Scientist: The target is a TIGR02646 family protein from Microcystis: MKYIIKRQEPPEFKNWKEQANSDWQPDFRNLAGTPKEILIKALMTEQGEICCYCENRLIDGKCHIEHFKPQSDPSVDPLDYANLLCSCQANLKSGEPRHCGNLKDNWFDENLLISPLNPDCESHFAFNDDGTIKPAQEDDQKAINTIEKLGLNLK

The starting design is an 88-residue minibinder: GMMFFRLLRAAGVELDPEKQRRVNRYYREPERADELGLDEEDVVRAFAEALRERRDRIRAAESDEELVRVLDEAYREAVERARRRAAQ

Co-folded model of the target and the binder:
């Protein structure tokens, strides 16, 4: 898991949010077209075009906007750029293996999930010569839980 | 494949997001083991070995182009080793 420094939100996304009027309010569910495409590109760019969790290459059209704190939490602003990431896998069919954001889904626990938005996240992990990820310290329960909950060693 | 950038980290390659994006762009489409008719585990293992052998050159690379050339050389060697293993 690589630390992600958040940049300014793209102006096109900000401008889209500012188009609110008496008949329309910006909502993540109505985010589409050019503002969505620009948002995804900006997230990919600030992450070095790797998944926020597994670090595999992001493929255009095969990744999704990830809420680190899930939007199922009513206290979460679904349009808060500081909470938005890009995670691999999009448009999965039923029965396809899931990892990263698709496996995490609505699950969240501050005590069990390591954040890619935390500067210290990289110190929790080490890598084997076969490309598998492990806890940097064997008894690091937060790293162990993060690897399992995100399926970071799934093929 | 999916583990490529983790093998870089295992070899001690640290990239900032800007350099990561440039390396990802230059190296993002190597031929996969299945496209070459090779066993993926053989290619991954050989690539890890080839990267370790080149660790000093990777660390000393002064440009993105030099780094990508060393990484590409390592992958080509990995493919050749996997081909020799498959022929046994």
């Amino acid at each position: 898991m690589k630390y992600i420094i958040k940049r300014q939100e793209p102006p096109e996304f900000k401008n889209w949010k500012e188009q609110a009027n008496s008949d329309w309010q910006p909502d993540f569910r109505n985010l589409a077209g050019t503002p969505k495409e620009i948002l995804i590109k900006a997230l990919m760019t600030e992450q070095g075009e790797i998944c926020c969790y597994c670090e595999n290459r992001l493929i255009d059209g095969k990744c999704h906007i990830e809420h680190f704190k899930p939007q199922s939490d009513p206290s979460v602003d679904p349009l808060d750029y500081a909470n938005l990431l890009c995670s691999c896998q999009a448009n999965l069919k039923s029965g396809e293996p899931r990892h990263c954001g698709n496996l995490k889904d609505n699950w969240f626990d501050e005590n069990l999930l390591i954040s890619p938005l935390n500067p210290d996240c990289e110190s929790h992990f080490a890598f084997n010569d076969d490309g598998t990820i492990k806890p940097a310290q064997e008894d690091d329960q937060k790293a162990i839980n993060t690897i399992e909950k995100l399926g970071l060693n799934l093929k | 494949g999916m583990m490529f950038f983790r093998l870089l980290r295992a070899a001690g390659v640290e990239l900032d997001p800007e350099k990561q994006r440039r390396v990802n762009r230059y190296y993002r489409e190597p031929e996969r083991a299945d496209e070459l008719g090779l066993d993926e585990e053989d290619v991954v293992r050989a690539f890890a070995e080839a990267l370790r052998e080149r660790r000093d050159r990777i660390r000393a690379a002064e440009s993105d182009e030099e780094l990508v050339r060393v990484l590409d050389e390592a992958y080509r060697e990995a493919v050749e080793r996997a081909r020799r293993r498959a022929a046994q």

Where do they meet?

Colleague: Every structure and outcome here is a computed prediction, not a measurement. On binder helix 1, R6 hydrogen-bonds to the backbone of target C54, G131 and L152, while R9 forms salt bridges with target E55 and E122. Helix 2 lies against target G48, E49, I50 and R57, and helix 3 faces target D129 and D130.

Scientist: Should A10P/Q20A go into affinity maturation?

Colleague: No; it is predicted to undermine binding severely. Binder A10 rested on target F127, and binder Q20 on target G48 and I50, but the variant has no reliable placement. Proline may distort helix 1 and alanine may sacrifice packing; their effects aren't separable.

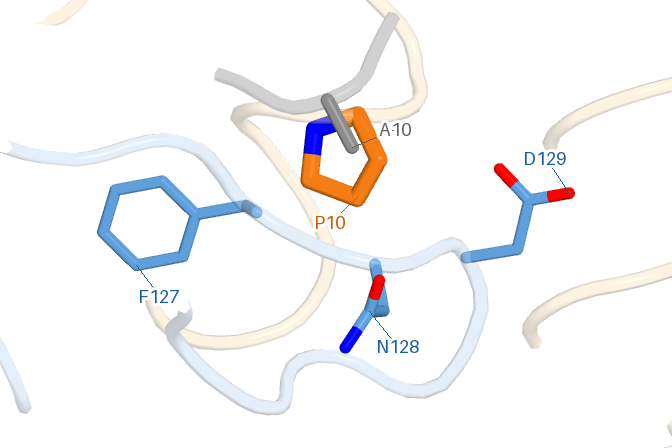
A10P near target F127 and D129, with the old side chain gray, the new orange and target residues blue. Only one of the repeated predictions is pictured each time, with dashes for its possible hydrogen bonds; the description keeps to bonds found in a majority of the models.

Scientist: Does M3N/R6S/R9K leave binding intact?

Colleague: No, it impairs predicted binding. Binder N3 gains a hydrogen bond to target C54, but S6 loses arginine's hydrogen bonds, and K9 bridges to target E55 without E122. Either loss could contribute.

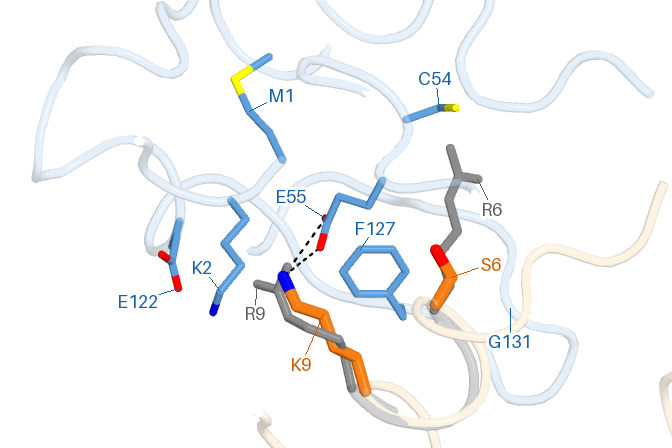
R6S and R9K near target C54, E55, E122 and F127.

Scientist: If we swap in R21Y/R52H, does the binder hold on differently?

Colleague: Yes, it is predicted to lose hold badly, with no dependable pose. Binder R21 lay against target T45, G48 and E49, and binder R52 paired with target D129. Removing positive charge near these acidic residues may be costly.

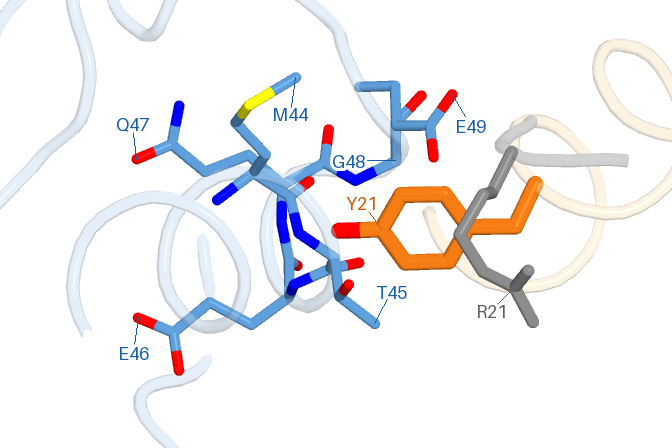
R21Y, overlaid on the earlier pose, near target T45, G48 and E49.

Scientist: Tell me plainly whether M3N/F5G helps or harms binding.

Colleague: It helps greatly in the prediction and becomes the running best. Binder position 3 leaves target G131 to touch target N56 and hydrogen-bond to C54's backbone. F5G gives up packing against target I50 and R57, while binder N24 gains a bond to target G48. Removing the ring may relieve crowding, but neither substitution is tried alone.

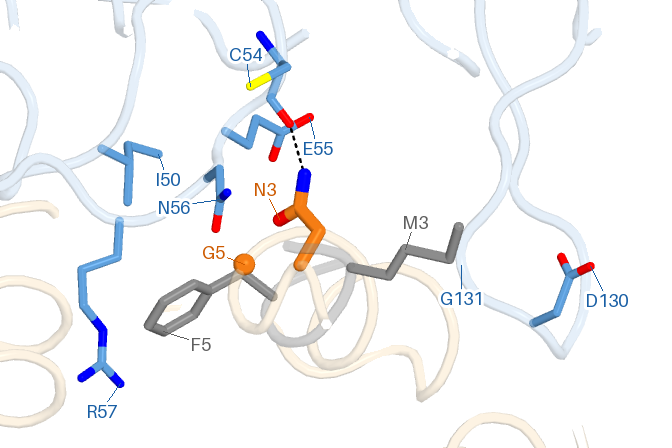
M3N and F5G near target I50, C54, N56 and R57.

Scientist: State how R21S/V44Y/R59E alters the interaction.

Colleague: The modelled interaction is enhanced, and all three carry forward. Binder S21 gains a backbone-to-backbone hydrogen bond with target G48, perhaps because a small residue fits closer. On helix 3, Y44 retains contact with target D130, and position 59 still has no steady partner. Credit can't be assigned individually.

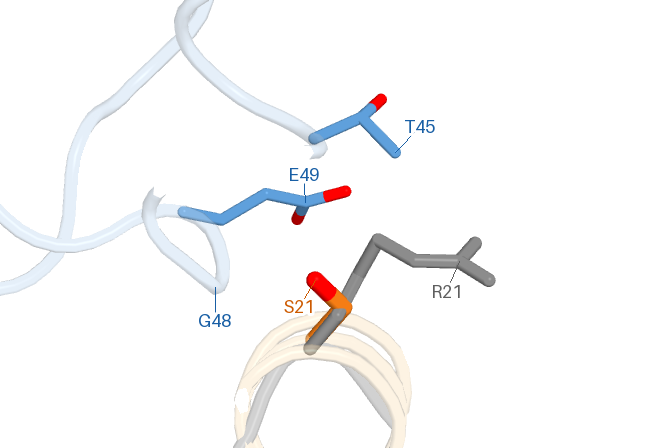
R21S near target T45, G48 and E49.

Scientist: Should R9V go into affinity maturation?

Colleague: No; predicted binding falls sharply, and no convincing pose emerges. Binder R9 touched target F127 and bridged target E55 and E122. Short, branched valine probably can't span that patch, and it suits helices poorly.

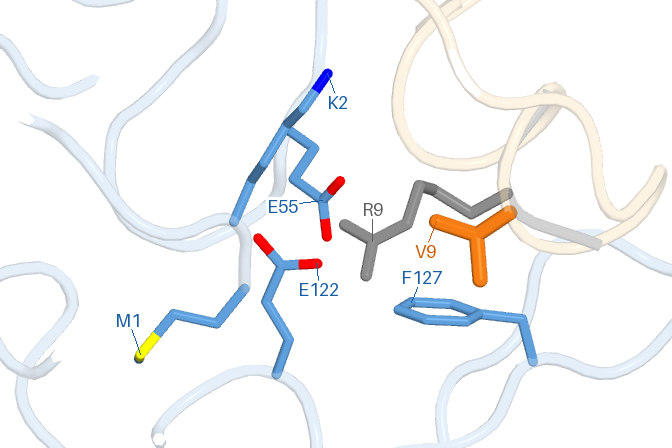
R9V, overlaid on the earlier pose, near target E55, E122 and F127.

Scientist: Does R9H/L15W/P17H leave binding intact?

Colleague: No, it is expected to impair binding severely. Binder H9 replaces its salt bridges with a hydrogen bond to target E55, while W15 keeps the backbone bond to target K2. Binder H17 presses into target K2, I4 and G48, possibly displacing helix 2, since binder S21 loses its backbone bond.

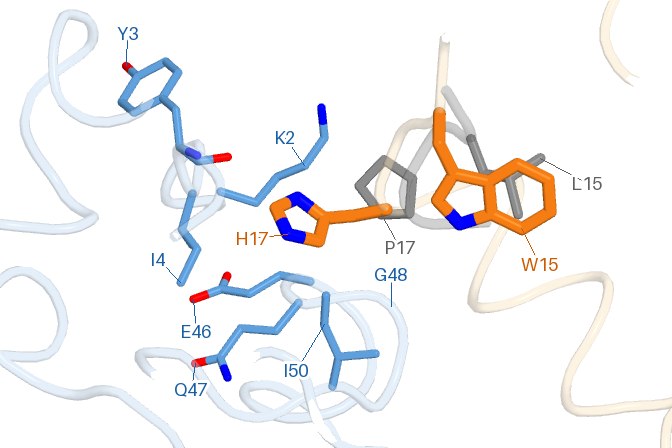
P17H and L15W near target K2, Y3, I4 and G48.

Scientist: With M2I/Q20T, does the binder hold on differently?

Colleague: Yes, its modelled hold is far weaker. Binder position 2 only grazes target N56 either way. Binder T20 keeps target G48 but loses I50, and binder L15 loses its bond to target K2. Glutamine's reach may matter.

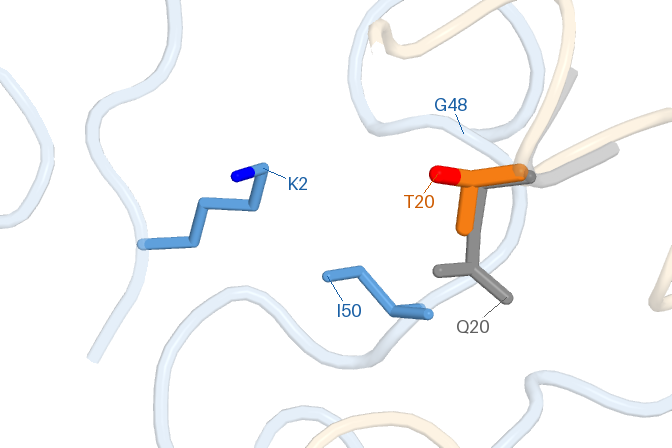
Q20T near target K2, G48 and I50.

Scientist: Plainly, does N3R help or harm?

Colleague: It harms predicted binding. This binder loop residue abandons target C54 and N56 for target G131 and the backbone of D130. The original methionine also faced that way, suggesting asparagine's contacts are the more useful.

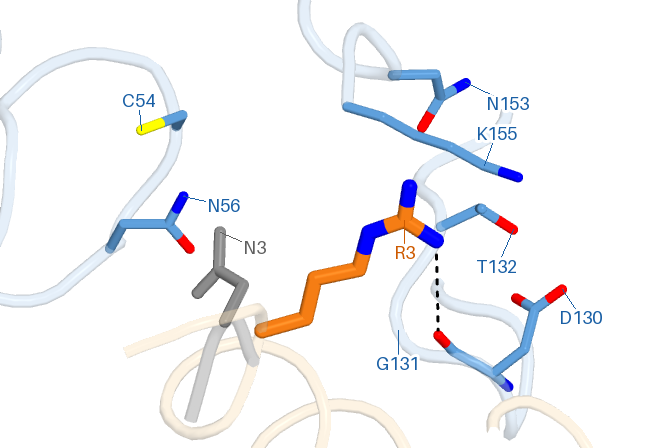
N3R near target C54, N56, D130 and G131.

Scientist: State how R9M/A10W/E41D alters the interaction.

Colleague: The computed interaction is essentially unaltered, so the running best stays. Binder M9 loses the salt bridges but lies against target K2, E55, E122 and F127. Binder W10 extends to target D129 and G131, and D41 remains near the like charge of target D130. Length may partly replace charge at position 9, or tryptophan may compensate.

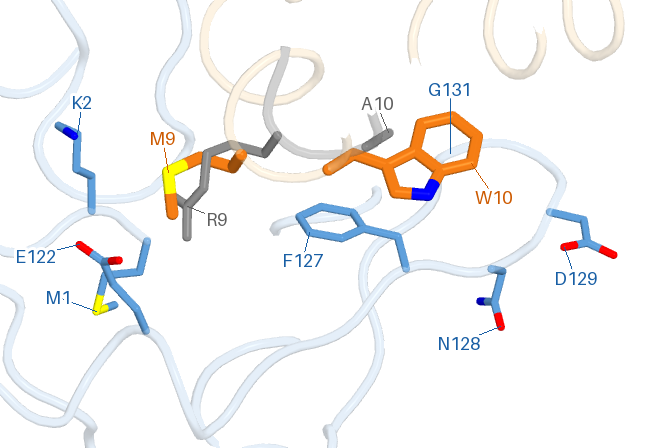
R9M and A10W near target K2, E122, F127 and D129.

Scientist: Should R9A/E49W go into affinity maturation?

Colleague: No; it is predicted to undermine binding badly, leaving no trustworthy pose. Binder E49 only brushed target D129, so losing R9's reach is the likelier cause, as with valine, though this round doesn't isolate it.

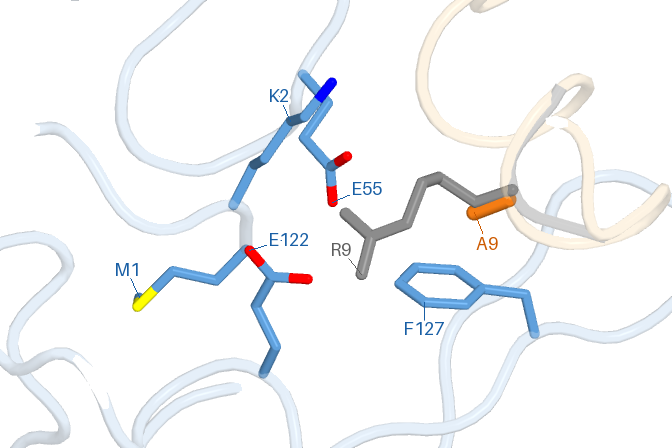
R9A, overlaid on the earlier pose, near target E55, E122 and F127.

Scientist: Does E49P leave binding intact?

Colleague: Yes, predicted binding is essentially untouched; it isn't adopted. Binder P49 settles against target D129, while binder Y44 and R45 lose some packing. Those changes may offset each other.

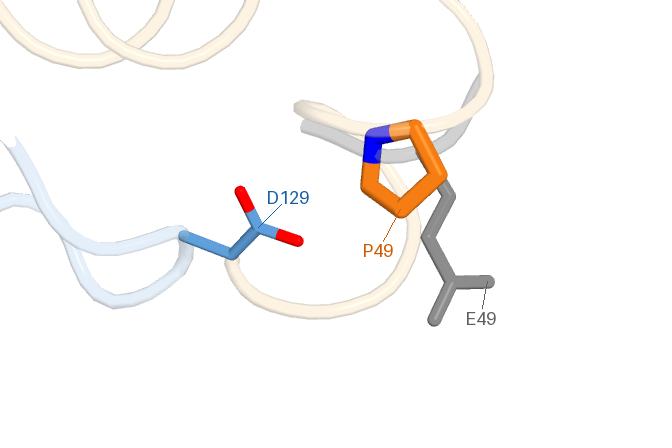
E49P near target D129.

Scientist: If we swap in E41L, does the hold change?

Colleague: Not really; the prediction is about the same, and the running best stays. Leucine removes a negative charge near target D130 but hardly contacts it, suggesting that repulsion costs little.

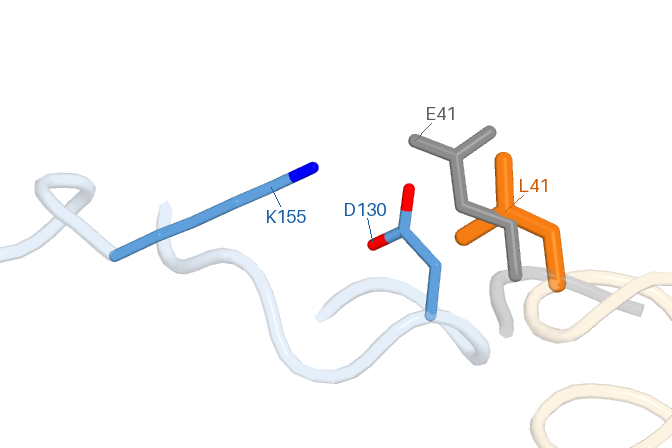
E41L near target D130 and K155.

Scientist: Tell me whether L15E/P17L helps or harms.

Colleague: It harms modelled binding greatly. Binder E15 keeps the backbone bond to target K2. Binder L17 gains contact with target K2, Q47 and G48, but binder Q20 and S21 lose packing. As with histidine, bulk at 17 may unseat helix 2, although position 15 changes both times.

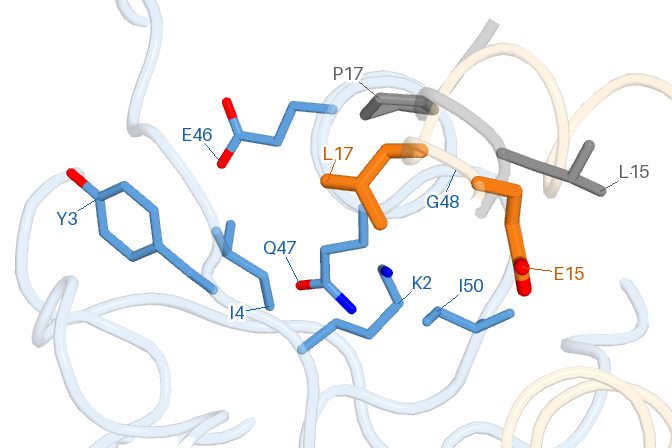
P17L and L15E near target K2, Q47 and G48.

Scientist: State how Y27W alters the interaction.

Colleague: The predicted interaction is enhanced, giving a new running best. This binder loop residue goes from resting against target R57 to a backbone hydrogen bond with it, and binder R25 gains contact with target E49. The larger ring may help by positioning the loop.

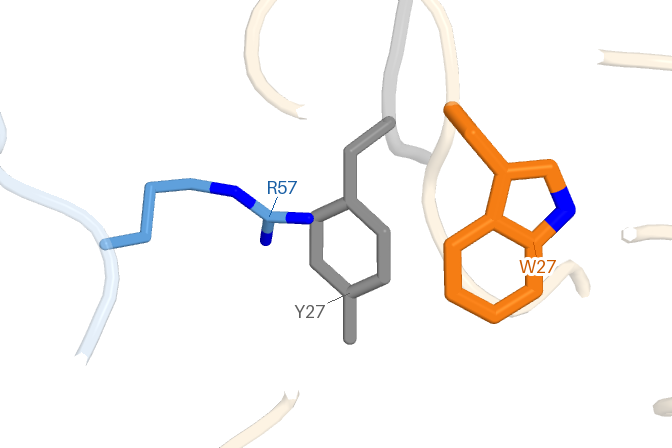
Y27W near target R57.

Scientist: Should F4L/R6K go into affinity maturation?

Colleague: Optional; computed binding seems unaffected, and the pair isn't kept. Binder position 4 stays peripheral. Binder K6 loses the bonds to target C54 and G131 but still touches both and bonds to target L152. A long, positive side chain may suffice among these backbone groups.

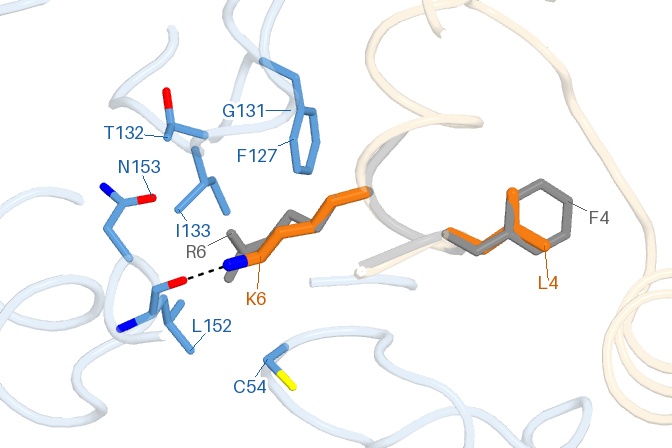
R6K and F4L near target C54, F127, G131 and L152.

Scientist: Does L7A/N24H leave binding intact?

Colleague: No, predicted binding is severely impaired. Binder A7 loses leucine's contact with target D130 and G131. Binder H24 keeps target R57 but loses asparagine's bonds to the backbone of target G48 and E49. Both helices lose contacts, so either substitution could be responsible.

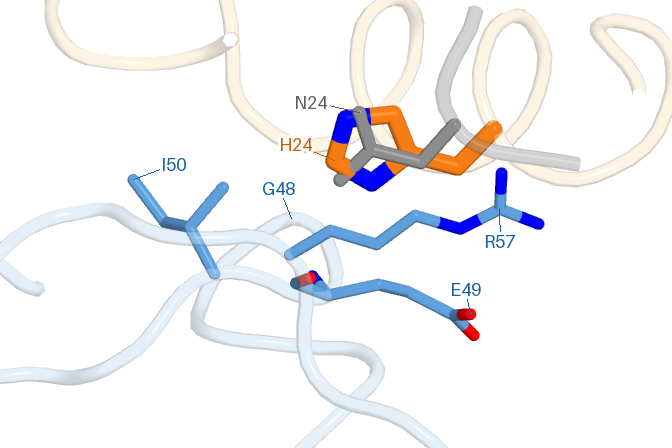
N24H near target G48, E49 and R57.

Scientist: With A10E, does the binder hold on differently?

Colleague: Yes, its expected hold weakens. Where alanine made only glancing contact, binder E10 touches target F127 but brings negative charge near target D129. Repulsion is a plausible cause, and binder R45 also loses its salt bridge to target D130.

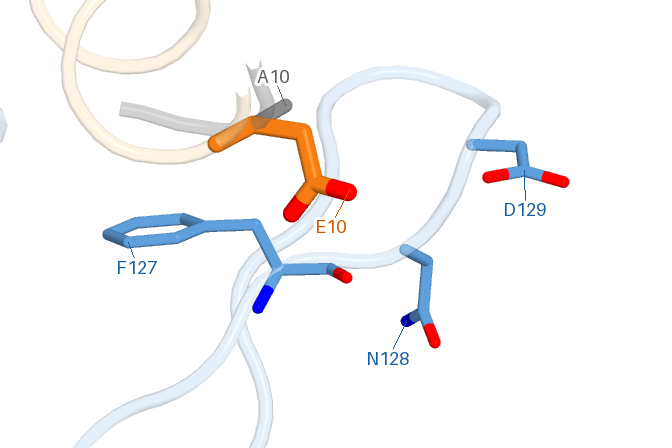
A10E near target F127, N128 and D129.

Scientist: Which design is best overall?

Colleague: The one carrying M3N/F5G/R21S/Y27W/V44Y/R59E, predicted to bind far better than the start, with a confidently modelled interface: GMNFGRLLRAAGVELDPEKQSRVNRYWREPERADELGLDEEDVYRAFAEALRERRDRIEAAESDEELVRVLDEAYREAVERARRRAAQ

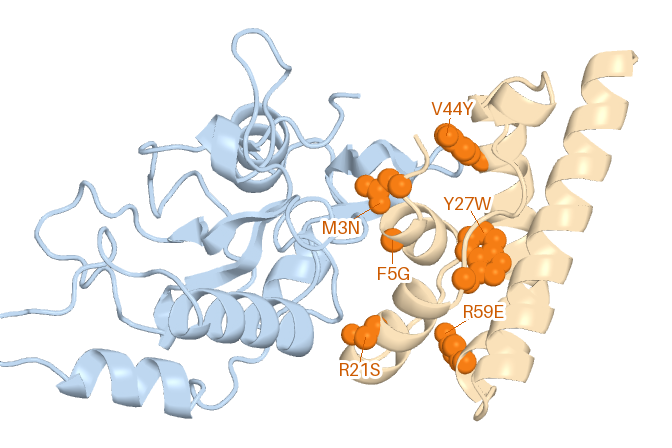
The final complex, target pale blue and binder pale orange, with substituted side chains as orange spheres.

Scientist: What does this target want from a binder?

Colleague: The predictions favor long side chains at binder positions 6 and 9: arginine or lysine at 6 for the target backbone around L152, and arginine at 9 for target E55, E122 and F127. Methionine at 9 is tolerated alongside other substitutions. They also favor asparagines at binder 3 and 24 to bond with target backbone, and tryptophan at 27 beside target R57.

Less certainly, because the evidence comes from combined substitutions, they favor small residues at binder 5 and 21, keeping binder L7 and Q20 for packing, and binder R52 opposite target D129. They disfavor short side chains at binder 9, arginine at 3, glutamate at 10 and, probably, bulk at 17.